Interviewer: The target is a clan AA aspartic protease from Candidatus Gottesmanbacteria.

Target sequence: MIYLSASHHPHAKVHVKFNNTWSTVDCLIDTGFSSGIALPVKYLSLINERAKWRQSFELADGSLVELDVYKLSIRYADKTKIVSAIFSQGKDALLGVEFLDGYSLFLDLKNYKVSLS

Starting antibody Fv, numbered sequentially along each chain: VH: DVQLQESGPSLVKPSQTLSLTCSVTGDSDGTFQPSWIRKFPGNRLEYMGFVYNDGRTHYNPSLKSRISITRDTSKNQYYLDLNSVTTEDTATYYCANSSLEYWGQGTLVTVSA VL: DIVLTQSPATLSVTPGNSVSLSCRASQSIGFFLHWYQQKSHESPRLLIKYIYVRVSGIPSRFSGSGSGTDFTLSINSVETEDFGMYFCQQSYDLNLTFGGGTKLEIK

Folding the sequences together gives this model.
């Protein structure tokens, strides 16, 4: 499901595979985020995988942070992709360009419409 | 599963270059980023540095003028060179991945005249 | 460098009792605090990542807590296999650092 929040931010509910279980995660669509998904750290306790590599990420203030990168399966509609995932102390999950690549994202803030196809 | 094995000389003379190899198996997707860590007598651990997948390096500032970490992608081998060693460089040397979740067995290197 | 101060340096315990090991950072490091065990003649083993996330295969008697600058590793009902060195490690900045360690030994 894809929708605009009360504050007009685009959201998508996607299914994320944690170990052998799919869970629904409500994600802010963030075209400024290069990886696949960013998840609150509480989800890290649900996976058995070890980190694959470390990568630098630039924060809004221009500073760099080094984060462990994981690989996770994400399902949206009838498609499944394996994407890079990071974990953070934030409350929001983010869906980034690595996941969105291959979809058409339509965002109309004039008419309050969003689609991902 | 990723497996790591350090190899190299166990004895190096002062002023020489310490050279170690980390052999990696089980990295089927090619994402391994090596780190080197050493443990001194007295149980002090020191992070030495790592290399990114794109070849950029990060070195501990205390070692920056003496350390080199390099890669031979055709062999899945990663190399540590530490120049101009002294007896203070006597330690057990470990290779690991960048998040320090996979560690090799370690190899003791003694620097002695 | 971010300094991690572990206390106590040595902790003597009778098997079956519970213990807490302290790690204090010289600055706030968010959730970027990890715990390792190292037994004699072994490589370090990651126990806990990101303050409280137990690595697969680590017994549930190990747990982590804390925030900011003050972190704790707890071991409920210590077993004889738990004796050895314990290190905290930060990944907040690029120059990773370790604490000085706590030796857990039989009383």
């Amino acid at each position: 499901m894809i929708y605009l929040s009360a504050s007009h931010h685009p959201h998508a509910k996607v299914h994320v595979k944690f170990n052998n279980t799919w869970s629904t995660v409500d994600c802010l669509i963030d075209t400024g985020f290069s990886s696949g998904i960013a998840l609150p750290v509480k989800y890290l306790s649900l996976i058995n995988e070890r980190a694959k590599w470390r990568q630098s990420f630039e924060l809004a203030d221009g500073s760099l942070v080094e984060l462990d990168v994981y690989k996770l399966s994400i399902r949206y509609a009838d498609k499944t992709k394996i994407v890079s995932a990071i974990f953070s102390q934030g409350k929001d999950a983010l869906l980034g360009v690595e996941f969105l690549d291959g979809y058409s994202l339509f965002l109309d803030l004039k008419n309050y419409k969003v689609s991902l196809s | 599963d990723v497996q790591l094995q350090e190899s190299g000389p166990s004895l190096v003379k002062p002023s020489q270059t310490l050279s170690l190899t980390c052999s990696v198996t089980g990295d089927s997707d090619g994402t391994f980023q090596p780190s080197w860590i050493r443990k001194f007598p007295g149980n002090r651990l020191e992070y030495m540095g790592f290399v990114y997948n794109d070849g950029r390096t990060h070195y501990n500032p205390s070692l920056k003028s003496r350390i080199s970490i390099t890669r031979d992608t055709s062999k899945n081998q990663y190399y540590l060179d530490l120049n101009s060693v002294t007896t203070e460089d006597t330690a057990t040397y470990y290779c690991a991945n960048s998040s320090l979740e996979y560690w090799g067995q370690g190899t003791l290197v003694t620097v002695s005249a | 460098d971010i300094v991690l101060t572990q206390s106590p340096a040595t902790l003597s315990v009778t098997p079956g009792n519970s213990v807490s090991l302290s790690c204090r950072a010289s600055q706030s490091i968010g959730f970027f605090l990890h715990w390792y065990q190292q037994k004699s003649h072994e490589s370090p083993r990651l126990l806990i990542k990101y303050i409280y996330v137990r690595v697969s295969g680590i017994p549930s008697r190990f747990s982590g807590s804390g925030s900011g600058t003050d972190f704790t590793l707890s071991i409920n009902s210590v077993e004889t296999e738990d004796f050895g060195m314990y290190f905290c490690q930060q990944s907040y900045d690029l120059n990773l650092t370790f604490g000085g360690g706590t030796k857990l030994e039989i009383k």

Designer: All the structures and binding effects here are computed, and none is measured.

Interviewer: What does heavy D29G with light F31I do?

Designer: Predicted binding is far weaker. In the parent, light Phe31 rests against target Val41, Phe87, Ser88 and Gln89, while heavy Asp29 has no lasting contact. The mutant cannot be placed reliably. Losing the aromatic ring is a plausible cause, though the substitutions are not separated.

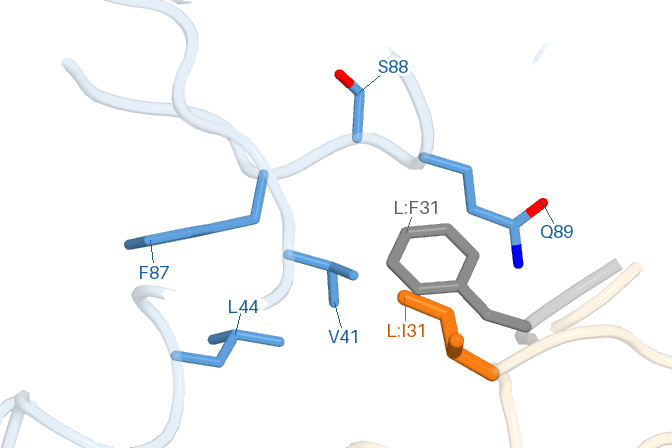
Light F31I, with the old side chain gray, the new one orange, and target Val41, Leu44, Phe87, Ser88 and Gln89 blue. The close-ups each come from a single predicted structure, whose polar contacts are dashed; the discussion ignores those that don't recur across predictions.

Interviewer: And light S56H?

Designer: Predicted affinity increases. Serine already lies against target Asn48; histidine keeps that contact and adds a hydrogen bond, probably because its ring nitrogens reach farther than the short hydroxyl. This mutant becomes the parent.

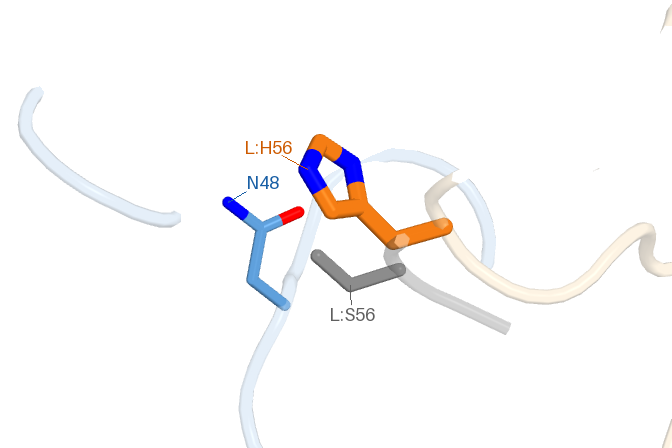
Light S56H beside target Asn48.

Interviewer: What about heavy Y52K with light K49T?

Designer: It comes out far behind in the prediction. In the parent, heavy Tyr52 hydrogen-bonds to target Glu66, and light Lys49 touches target Leu44 and hydrogen-bonds to target Tyr70. Threonine may be too short to do the same, but there is no dependable structure to check.

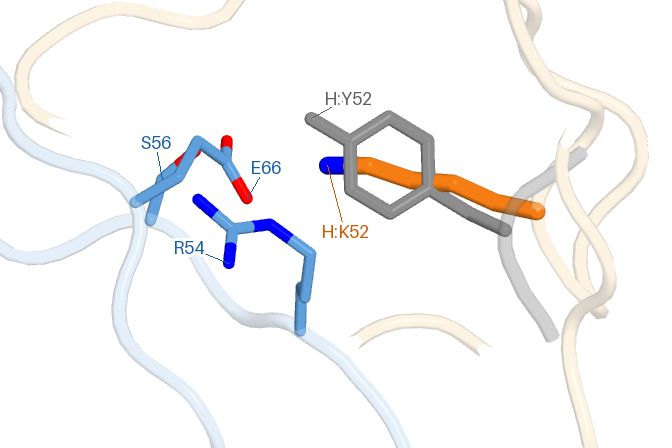
Heavy Y52K near target Arg54, Ser56 and Glu66.

Interviewer: How does light F32N/L94F fare?

Designer: It is predicted to be tolerated, with little change. Light Asn32 gives up phenylalanine's contact with target Leu67, while light Phe94 meets target Glu66 as leucine did. A new backbone hydrogen bond from light Ser91 to target Arg54 may compensate. The parent stays.

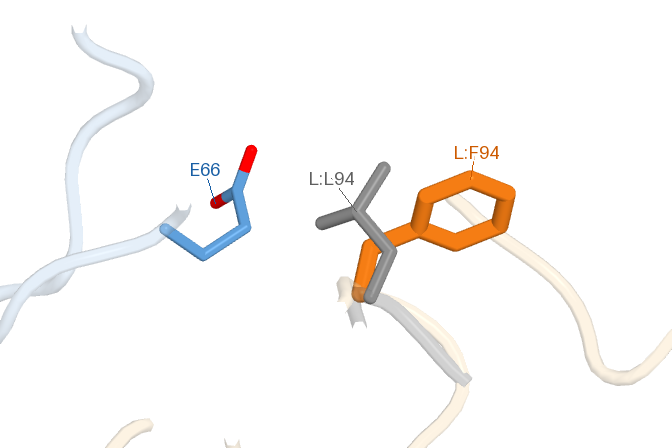
Light L94F beside target Glu66.

Interviewer: And light F31L/F32Y?

Designer: Predicted affinity decreases sharply. The parent's phenylalanines cover the target's Val41 and Phe87 patch and nearby Leu67, and the mutant has no convincing placement. Leucine is still hydrophobic, so shape may matter at light 31, although the added hydroxyl at light 32 could also contribute.

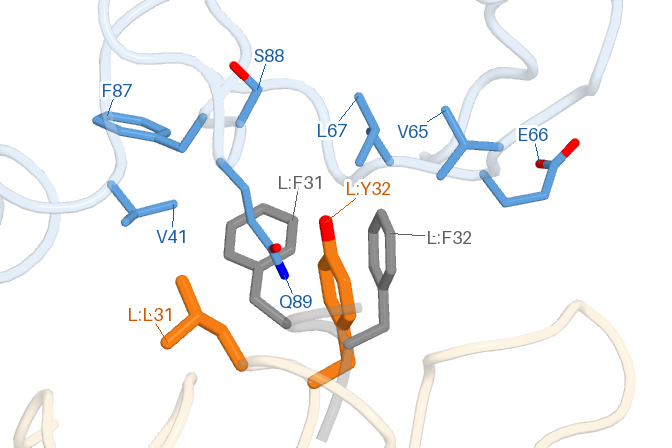
Light F31L/F32Y with target Val41, Val65, Leu67, Phe87 and Gln89.

Interviewer: What happens with heavy Y52F and light F31D?

Designer: The pair is predicted to be severely damaging. Heavy Phe52 lacks the hydroxyl that could bond to target Glu66, and light Asp31 brings a charge to a largely nonpolar patch. Either could hurt, and the modelled complex is too uncertain to say which.

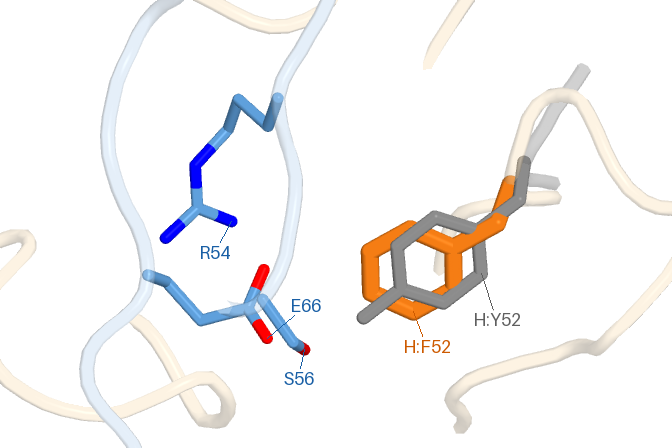
Heavy Y52F, overlaid on the parent's pose, near target Arg54, Ser56 and Glu66.

Interviewer: And heavy Y52L with light G30Y?

Designer: Predicted binding is much weaker. Leucine cannot reproduce tyrosine's hydrogen bond to target Glu66, and a bulky ring replaces light Gly30, which only grazes target Gln89. Crowding is possible, but no reliable arrangement emerges.

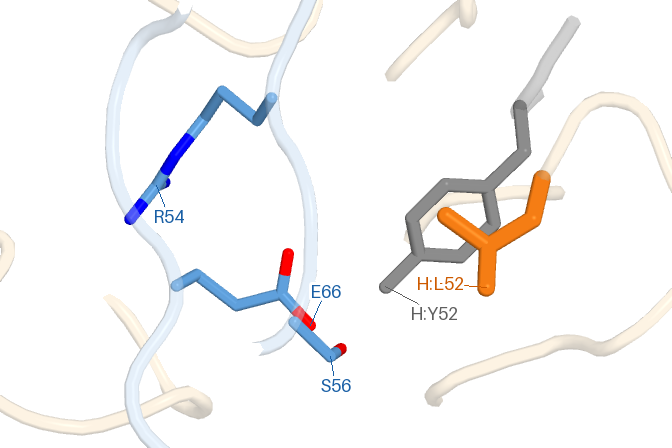
Heavy Y52L near target Arg54, Ser56 and Glu66.

Interviewer: What does light F32L/Y92R give?

Designer: It comes out ahead in the prediction and becomes the parent. Light Tyr92 has no consistent contact, whereas the long arginine hydrogen-bonds to the backbone of target Leu64 and lies against Val65. Light Leu32 only brushes target residues 65 to 67, where phenylalanine pressed on Leu67.

Light Lys49 also gains a salt bridge to target Asp68, and the light Asp93 backbone bonds to target Arg54. These gains apparently outweigh the hydrogen bonds lost from heavy Tyr52 to target Glu66 and from light Tyr50 to target Asp68.

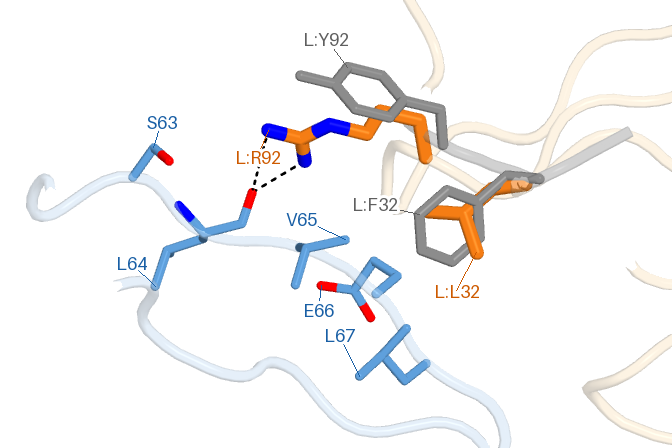
Light F32L/Y92R along target Ser63 to Leu67.

Interviewer: How about heavy N53Y with light L32V?

Designer: Predicted affinity decreases. Both positions make fuller contact than before, heavy Tyr53 with target Trp53 and light Val32 with target Val65. However, heavy Gln33 loses its hydrogen bond to the target Arg54 backbone. Other bonds form, so the contacts do not clearly explain the decline.

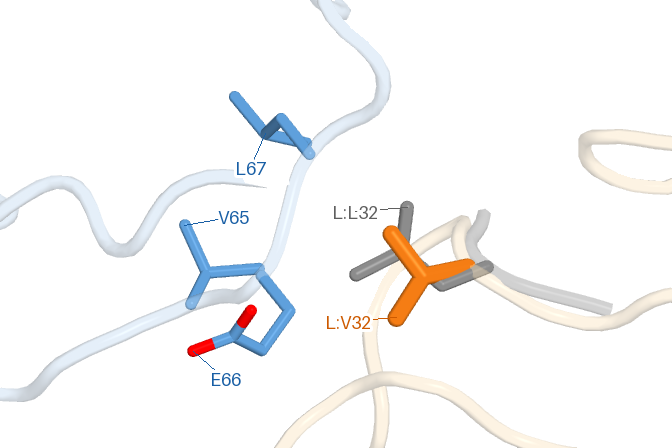
Light L32V beside target Val65, Glu66 and Leu67.

Interviewer: And heavy S99A with light L32A?

Designer: Predicted binding is weaker. Heavy Ala99 loses serine's faint contact with target Arg54, and light Ala32 no longer brushes the target strand. Light Lys49 also packs less against target Asp68, although light Tyr50 regains its bond there. The smaller side chains may leave the interface underfilled.

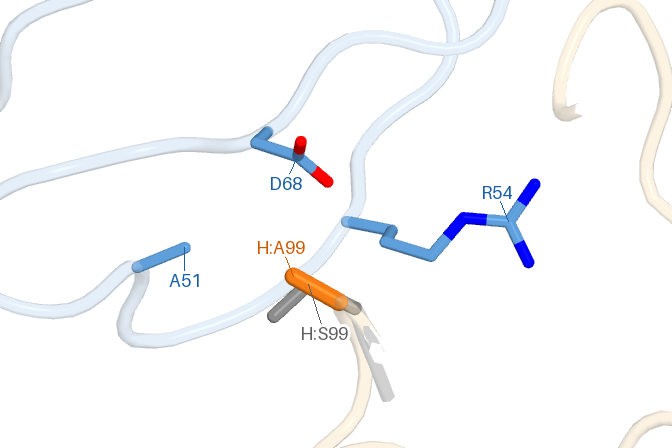
Heavy S99A near target Ala51, Arg54 and Asp68.

Interviewer: What about heavy Y102L with light L96Q?

Designer: This is predicted to be advantageous, and both substitutions carry forward. Heavy 102 still touches target Arg50, and light 96 still touches target Arg54, where polar glutamine may suit the charged group better. Heavy Ser98 gains contact with target Trp53, and heavy Glu101 no longer sits close to target Asp68, possibly easing repulsion.

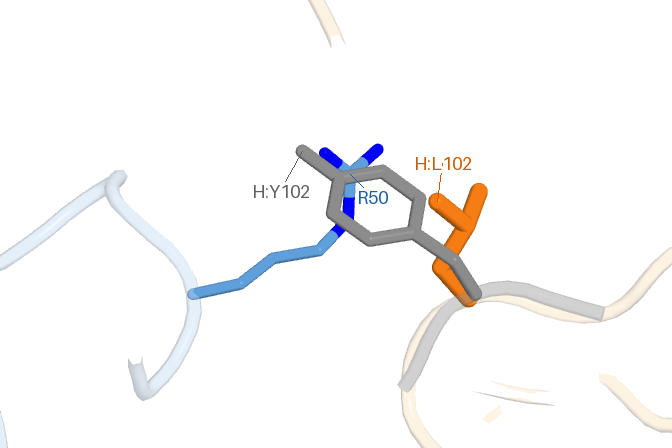
Heavy Y102L beside target Arg50.

Interviewer: And heavy Y52R/E101D?

Designer: Predicted binding is stronger, making this the parent. Heavy Asp101 keeps glutamate's contact with target Arg50 and adds a salt bridge, suggesting that the shorter acid places its charge better. Heavy Arg52 merely skims target Arg54, where tyrosine skimmed Glu66 too. Heavy Asp29 gains a salt bridge to target Lys52, while light Arg92 loses its packing against target Val65. Neither substitution can be credited alone.

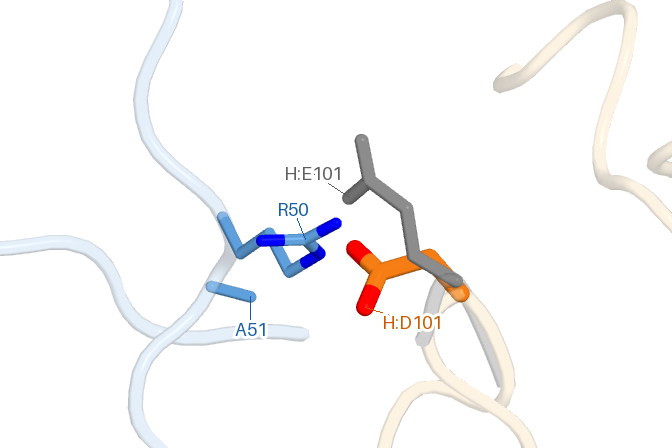
Heavy E101D near target Arg50 and Ala51.

Interviewer: What does heavy F50W with light S91D do?

Designer: Predicted affinity is essentially unchanged, so the parent stays. Heavy Trp50 reaches target Glu66, unlike phenylalanine, and light Asp91 trades a backbone hydrogen bond for a salt bridge with target Arg54. Losses may offset this: heavy Arg52 nears that same positive charge, light Lys49 leaves target Leu44, and light Arg92 loses its bond to target Leu64.

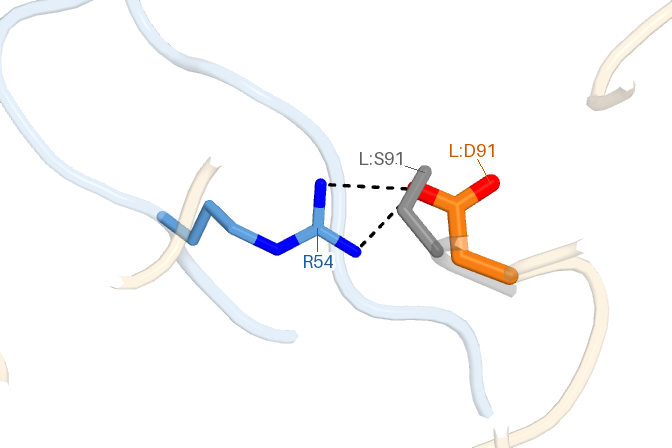
Light S91D beside target Arg54.

Interviewer: And light Y50T?

Designer: It comes out behind in the prediction. In this parent, light Tyr50 spans target Val41, Leu44 and Phe87 and hydrogen-bonds to Asp68. Threonine keeps only the Val41 contact, which neighbouring light Tyr52 loses. The site appears to need a broad ring with a polar tip.

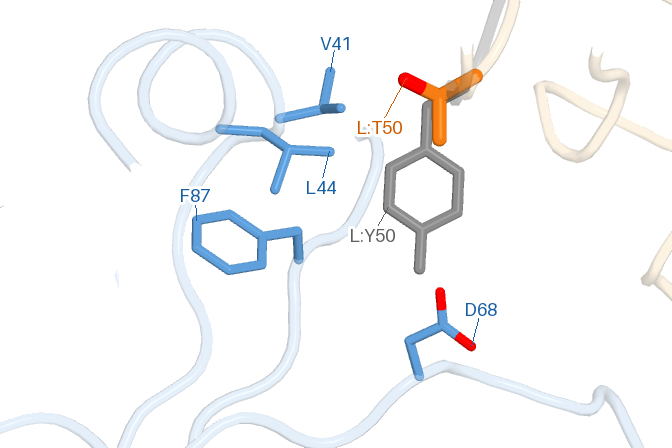
Light Y50T among target Val41, Leu44, Asp68 and Phe87.

Interviewer: How does light F31N/S91K fare?

Designer: Predicted affinity decreases steeply. Light Asn31 retains target Gln89 but loses Val41, Phe87 and Ser88, again pointing to the ring's value. Light Lys91 keeps the backbone bond to target Arg54 and forms a salt bridge with target Asp68, but its charge near that arginine may be repulsive.

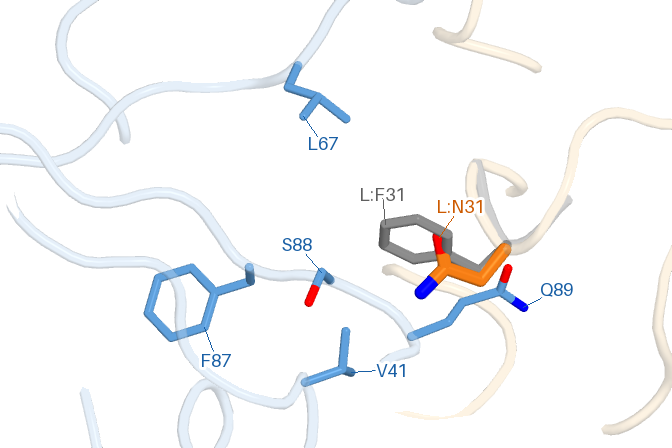
Light F31N among target Val41, Leu67, Phe87, Ser88 and Gln89.

Interviewer: And heavy R52S with light Y50I?

Designer: The pair is predicted to be damaging. Heavy Ser52 loses arginine's marginal contact with target Arg54. Light Ile50 keeps target Val41 and Leu44 but loses Phe87 and the Asp68 hydrogen bond, suggesting that hydrophobicity alone does not replace tyrosine.

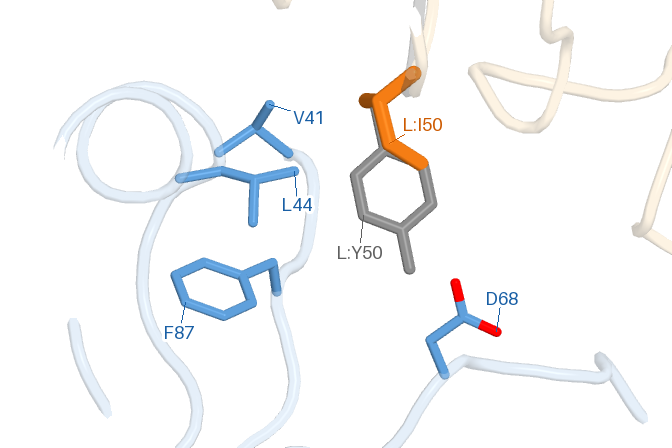
Light Y50I among target Val41, Leu44, Asp68 and Phe87.

Interviewer: Which design is best overall?

Designer: The one carrying heavy Y52R/E101D/Y102L and light F32L/S56H/Y92R/L96Q. Its predicted binding is far stronger than the starting antibody's, and its interface is confidently modelled.

Final sequence: VH: DVQLQESGPSLVKPSQTLSLTCSVTGDSDGTFQPSWIRKFPGNRLEYMGFVRNDGRTHYNPSLKSRISITRDTSKNQYYLDLNSVTTEDTATYYCANSSLDLWGQGTLVTVSA VL: DIVLTQSPATLSVTPGNSVSLSCRASQSIGFLLHWYQQKSHESPRLLIKYIYVRVHGIPSRFSGSGSGTDFTLSINSVETEDFGMYFCQQSRDLNQTFGGGTKLEIK

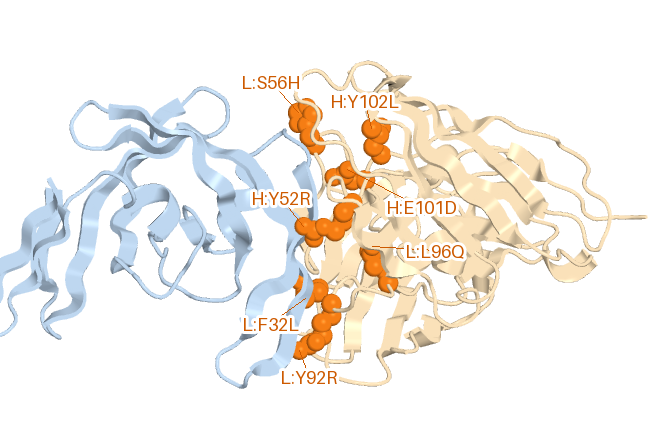
The final complex, with the target pale blue, the binder pale orange and the substituted side chains as orange spheres.

Interviewer: What does this target want from a binder?

Designer: The predictions favor aromatic rings over target Val41 and Phe87: light Phe31, and light Tyr50, which joins light Lys49 in engaging target Leu44 and Asp68. Around them, they favor polar groups with suitable reach: light His56 at target Asn48, light Arg92 at the target Leu64 backbone, and heavy Asp101 and Asp29 opposite target Arg50 and Lys52. Heavy Leu102 and light Gln96 rest against target Arg50 and Arg54. Among the gains, only light His56 is isolated.

They disfavor replacing light Tyr50 and, on the evidence of paired substitutions, replacing light Phe31 or shrinking light Leu32 to valine or alanine. Positive charge crowding target Arg54 also looks best avoided.